Mutations in a minibinder against an AP2 domain-containing protein from Bacillota

Target sequence: MDLWNKEGIPHKGWKCIDIEDLAEGLDELDAEERKDYYETCEMCNHEGIRYVHIMEHPEYSEHLRVGCSCAERMEEDYVTPQLREKNLRKKFSRLKTFRKRTWVQNFNGNYMLKFKGYFITIMPSKYKKGEYGIIFRNKQYWKYESLEKAKRAAFDIIDEYLQQRPANGIYLPY

Starting binder sequence: DIEVELDGDSVYIKYKGLSLELYYDPFDGYVSVDIFLNGYPIFEKKVPVKNLEEVKKVVEEYTKKFRELVKELEK

All structures and binding effects described here are computed predictions, not measurements.

1. The first mutant is Y24F+K50N. Binder Y24 rests against target L172, while K50 makes no lasting contact. Its predicted binding is on par with the starting design, which remains the running best. F24 lies against target Y174 instead, suggesting that the hydroxyl is dispensable.

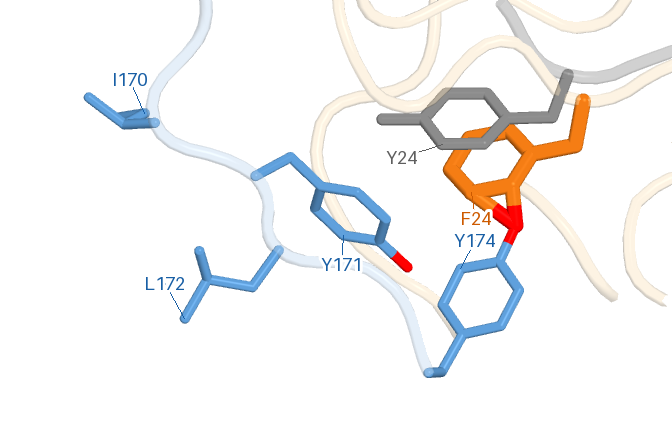
Y24F near target L172 and Y174, with the old side chain in gray, the new one in orange and target residues in blue. Only one of the repeated predictions is pictured each time, with dashes for its possible hydrogen bonds; the text follows the consensus of the predictions, so the two can differ.

2. Y12E+G39Y replaces a tyrosine lying against target K100 and R101 and a glycine grazing target T102 and V104. The pair is likely a major setback. No reliable complex emerges, so lost aromatic packing and crowding at position 39 are only possible explanations.

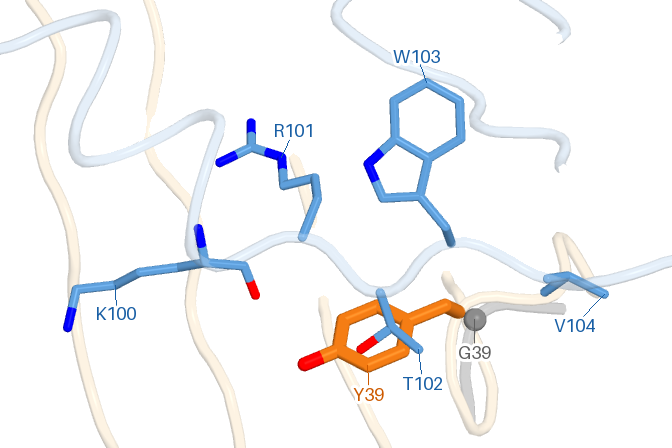
G39Y, overlaid on the earlier design's pose, near target T102 and V104.

3. In E21K+F27Y, the original glutamate forms a salt bridge with target R101 and contacts K116, hydrogen-bonding to its backbone; the phenylalanine covers target R165, P166 and A167. Introducing the pair sharply decreases predicted affinity. The binding mode becomes uncertain, plausibly because lysine brings positive charge to an already basic patch.

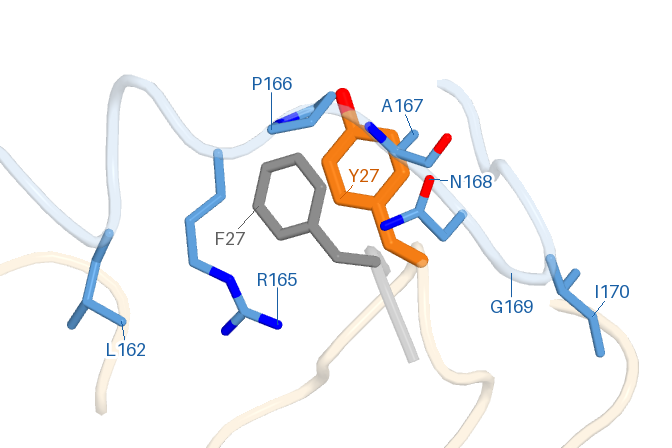
F27Y, overlaid on the earlier design's pose, near target R165, P166 and A167.

4. G8E+F27Y combines the same ring substitution with a mutation at a loop glycine that has no persistent target contact. Predicted binding improves, and this becomes the running best. E8 forms a salt bridge with target K90, while Y27 stays against R165 and P166 and gains a backbone hydrogen bond to N168. Either could contribute, and tyrosine's acceptability here implicates E21K in the previous mutant.

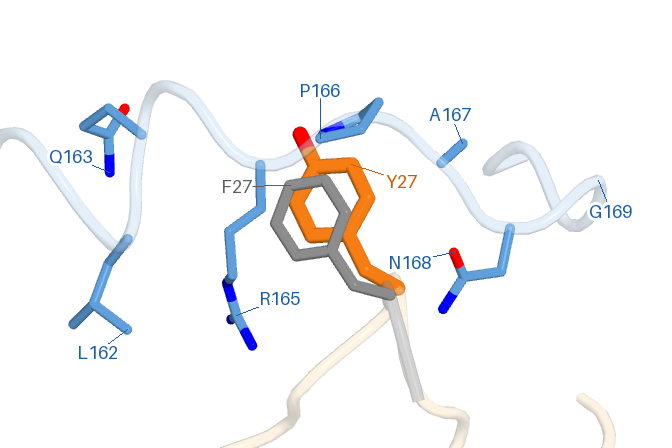
F27Y near target R165, P166 and N168.

5. E5D+I35L shortens a glutamate paired with target K100 and alters an isoleucine with no stable target contact. Modeled binding holds steady, and neither mutation is kept. D5 preserves the salt bridge and also touches target T97, so a shorter acid appears sufficient.

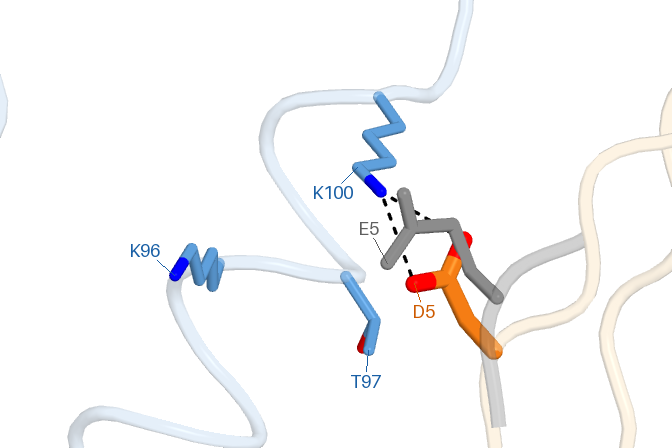
E5D near target T97 and K100.

6. E21D+Y24W shortens the acid engaging target R101 and K116 and enlarges the ring on target L172. The mutant is predicted to perform worse than the running best. D21 keeps its polar interactions but no longer packs against K116, W24 leaves L172, and binder D7 loses its salt bridge to K116. Either mutation could be loosening the fit.

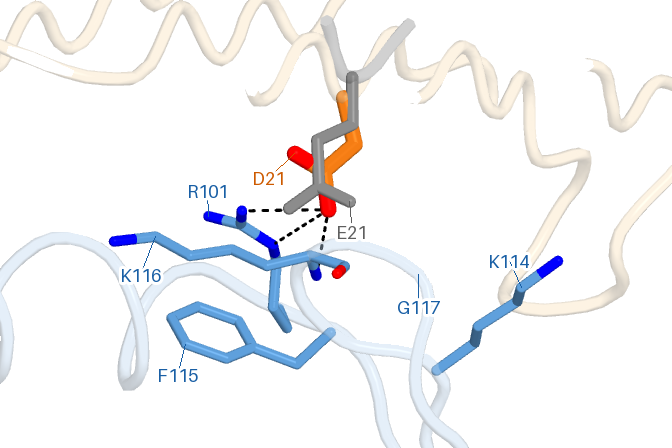
E21D near target R101 and K116.

7. E21R+P41F changes the same glutamate and a proline resting on target F119. This is likely a severe setback. The complex cannot be modeled reliably. As with lysine, repulsion from target R101 and K116 is plausible, although replacing the proline may also matter.

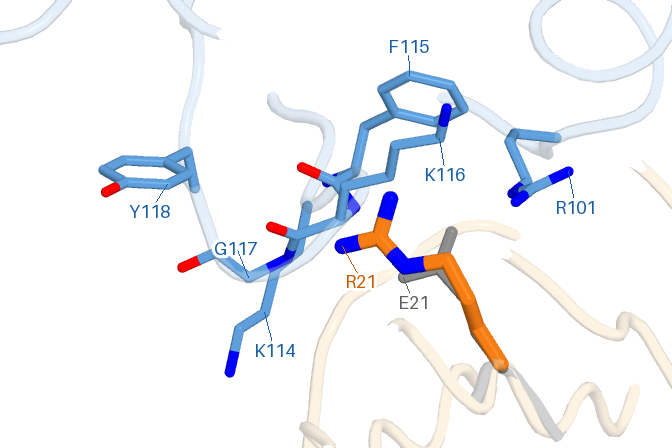
E21R, overlaid on the earlier design's pose, near target R101 and K116.

8. E5Q+L6I neutralizes the partner of target K100 and alters a leucine skimming target T97. Predicted affinity is essentially unchanged, and the running best stands. Q5 lies against T97 and K100 without a salt bridge, I6 makes no lasting contact, and binder D7 gains a hydrogen bond to T97. The charge at position 5 seems optional.

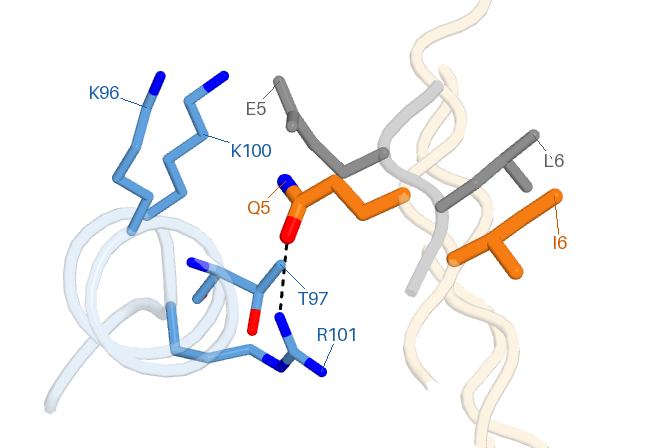
E5Q+L6I near target T97 and K100.

9. Y12Q+Y24M removes the aromatic rings on target R101 and L172, respectively. No appreciable change in binding is predicted, and the pair is set aside. Q12 still lies against R101, while M24 only brushes L172. Binder E5 and E8 lose their salt bridges, but D7 and E8 gain other contacts along the target helix, perhaps compensating.

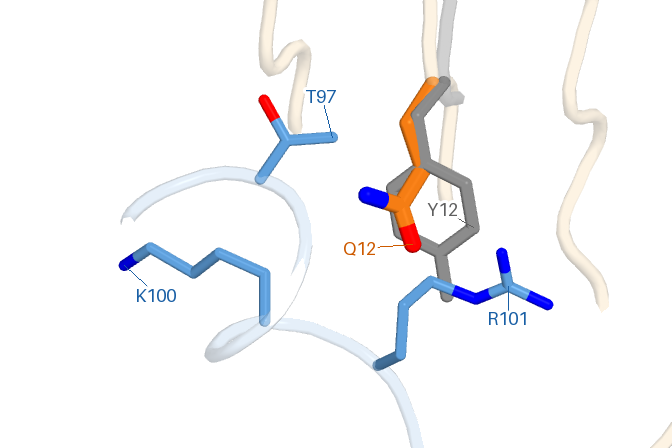
Y12Q near target K100 and R101.

10. E8S+D28A removes acids paired with target K90 and R165, respectively. Modeled binding stays level, leaving the running best in place. S8 has no persistent contact and A28 merely grazes target Y171. These loop salt bridges appear expendable, which cautions against crediting E8 alone for the gain in mutant 4.

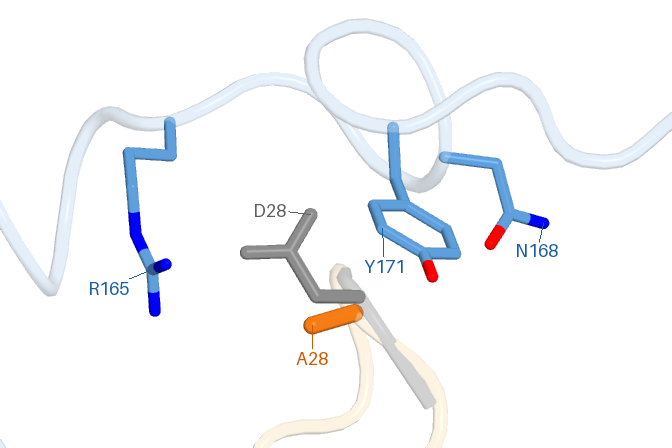
D28A near target R165 and Y171.

11. D7H+Y27F replaces an aspartate that touches target R94 and pairs with K116, and reverts the tyrosine on target R165 and P166. Predicted binding is weaker than for the running best. H7 meets target S93 and T97 without a salt bridge, while F27 keeps its packing but lacks the backbone hydrogen bond to N168. Either loss could be responsible.

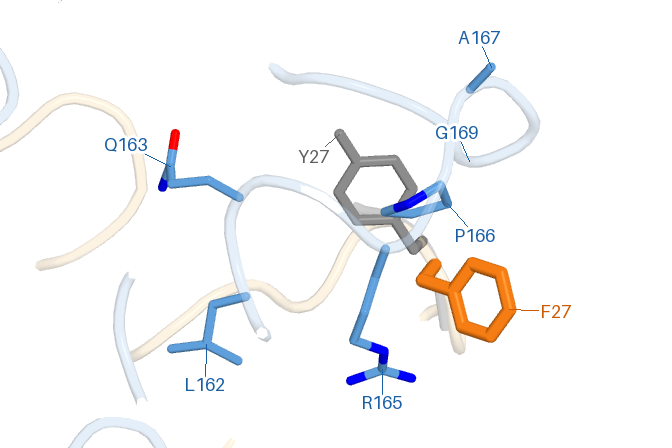
Y27F near target R165 and P166.

12. P41Y+E44N alters the proline on target F119 and a glutamate paired with target K114. The combination is likely a large setback. Y41 contacts both target residues, but N44 scarcely reaches K114, and binder D28 loses its salt bridge to R165. The missing charge may matter, as may exchanging a rigid proline for a bulky ring, a feature shared with mutant 7.

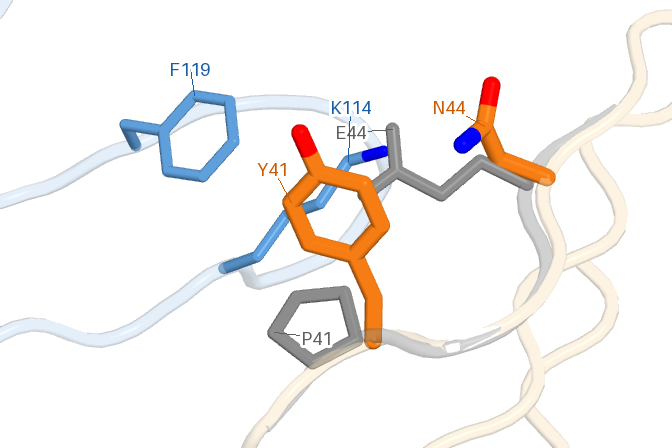
P41Y+E44N near target K114 and F119.

13. Y23Q+D34G replaces a tyrosine lying along target K116 and an aspartate paired with target K114. Introducing them greatly decreases predicted affinity. No dependable pose is found. Support for these lysines is presumably lost, and glycine may also destabilize the binder's strand.

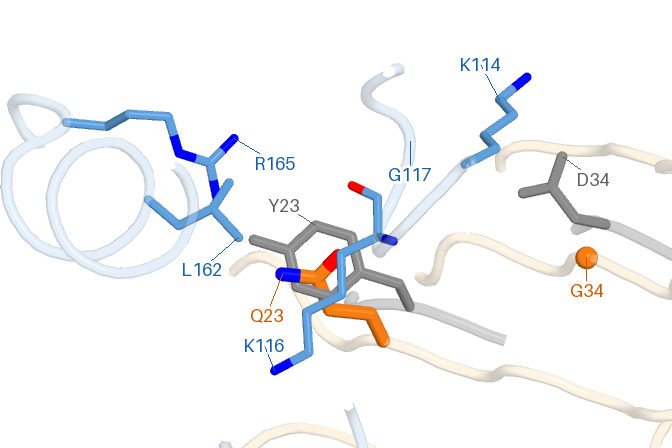
Y23Q+D34G near target K114 and K116.

14. Y12E+S32Y changes the tyrosine on target R101 and a serine just touching target G117. A large loss of binding is predicted. Again there is no trustworthy complex. Y12E recurs from mutant 2, and since glutamine was tolerated, its charge is suspect, perhaps for crowding the binder's other acids. Neither mutant isolates it, however, and Y32 may be too bulky.

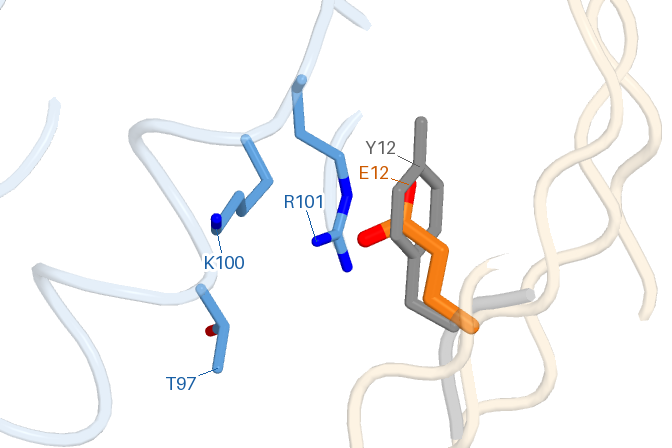
Y12E, overlaid on the earlier design's pose, near target K100 and R101.

15. E5D+S32L shortens the partner of target K100 and replaces the serine beside target G117. Modeled binding rises, giving a new running best. D5 retains its salt bridge and L32 settles against target K116; binder P41 gains contact with K114, while D28 releases R165. Because E5D made little difference in mutant 5, leucine packing against the lysine's aliphatic chain is the likelier cause.

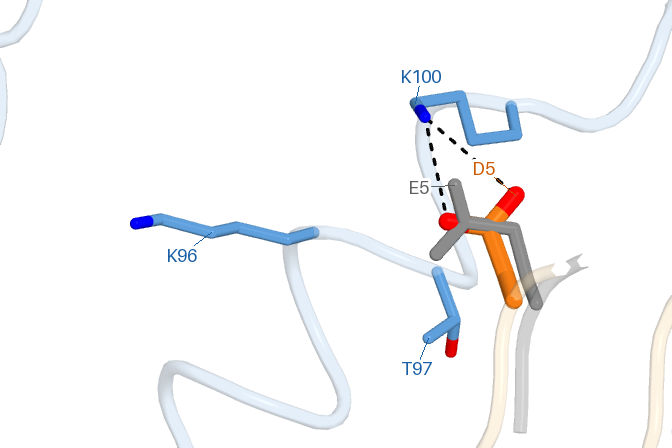
E5D near target T97 and K100.

16. L6K+Y30I changes the leucine skimming target T97 and a tyrosine without lasting target contact. The mutant is predicted to outperform the running best and replaces it. K6 only brushes target S93 and T97, and I30 stays clear. Binder D7 gains a hydrogen bond to T97 and E8 meets R94, while the salt bridges to target K90 and K100 disappear. These contacts do not clearly explain the gain.

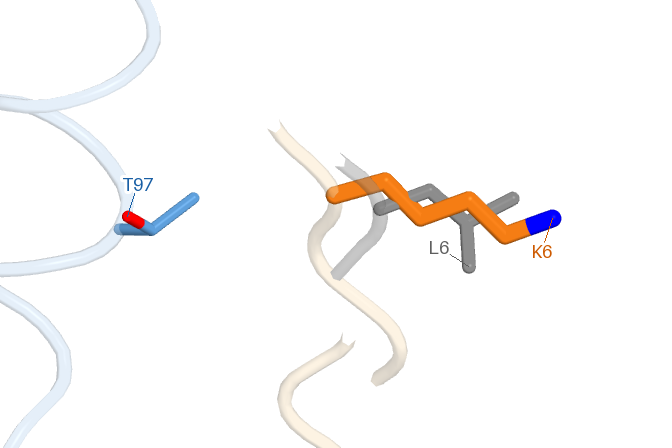
L6K near target T97.

17. Y23F+I35L alters the tyrosine that lies along target K116 and now hydrogen-bonds to R165, together with the noncontacting isoleucine. The pair is likely a wash and is not adopted. F23 still packs on K116, so the ring seems more important than its hydroxyl. Binder L32 loses contact with K116, and binder K14 with target T102, at no evident cost.

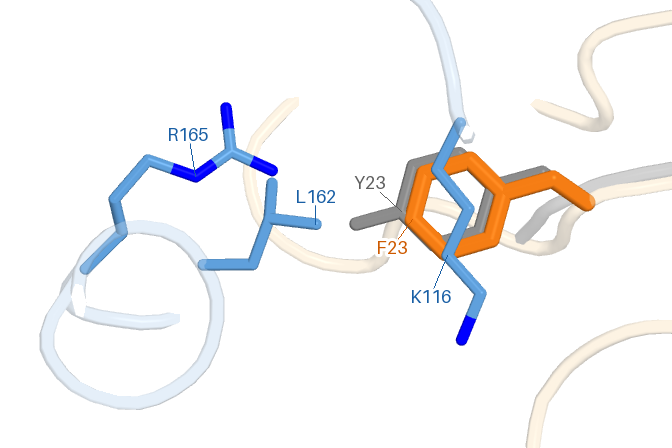
Y23F near target K116 and R165.

The best design overall is mutant 16, carrying E5D+L6K+G8E+F27Y+Y30I+S32L. It has a confidently modeled interface and is predicted to bind far better than the starting design.

Final binder sequence: DIEVDKDEDSVYIKYKGLSLELYYDPYDGIVLVDIFLNGYPIFEKKVPVKNLEEVKKVVEEYTKKFRELVKELEK

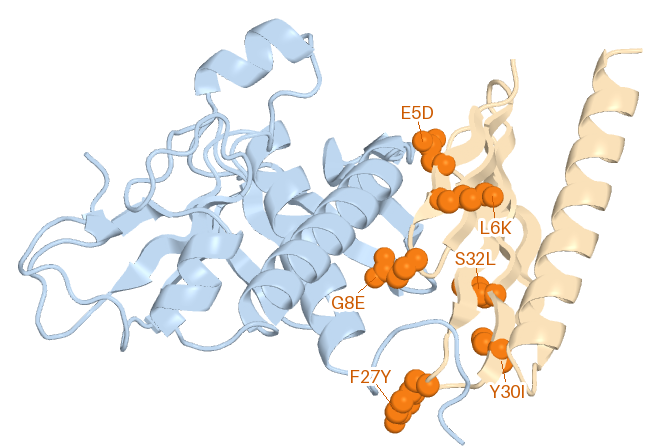
The final complex, with the target in pale blue, the binder in pale orange and side chains that differ from the start as orange spheres.

Against this basic surface, the predictions favor well-placed acids combined with nonpolar packing along lysine and arginine side chains. Binder E21 pairs with target R101, D7 and D9 with K116, D34 and E44 with K114, and D25 with R165. Packing comes from an aromatic ring at binder position 23 and leucine at 32 against target K116, F36 and P41 against K114, P41 also against F119, Y40 against V104, and Y27 against R165 and P166. Binder positions 5, 8 and 28 tolerate losing their charge, position 12 accepts glutamine, and position 24 accepts phenylalanine or methionine.

The predictions argue against a basic residue at binder position 21, glutamate at 12 and an aromatic residue at 41. More tentatively, they disfavor shortening E21, removing the acids at 7, 34 or 44, losing the ring at 23, and placing tyrosine at 32 or 39 or tryptophan at 24. Because every mutant carries paired mutations, these individual preferences remain inferences.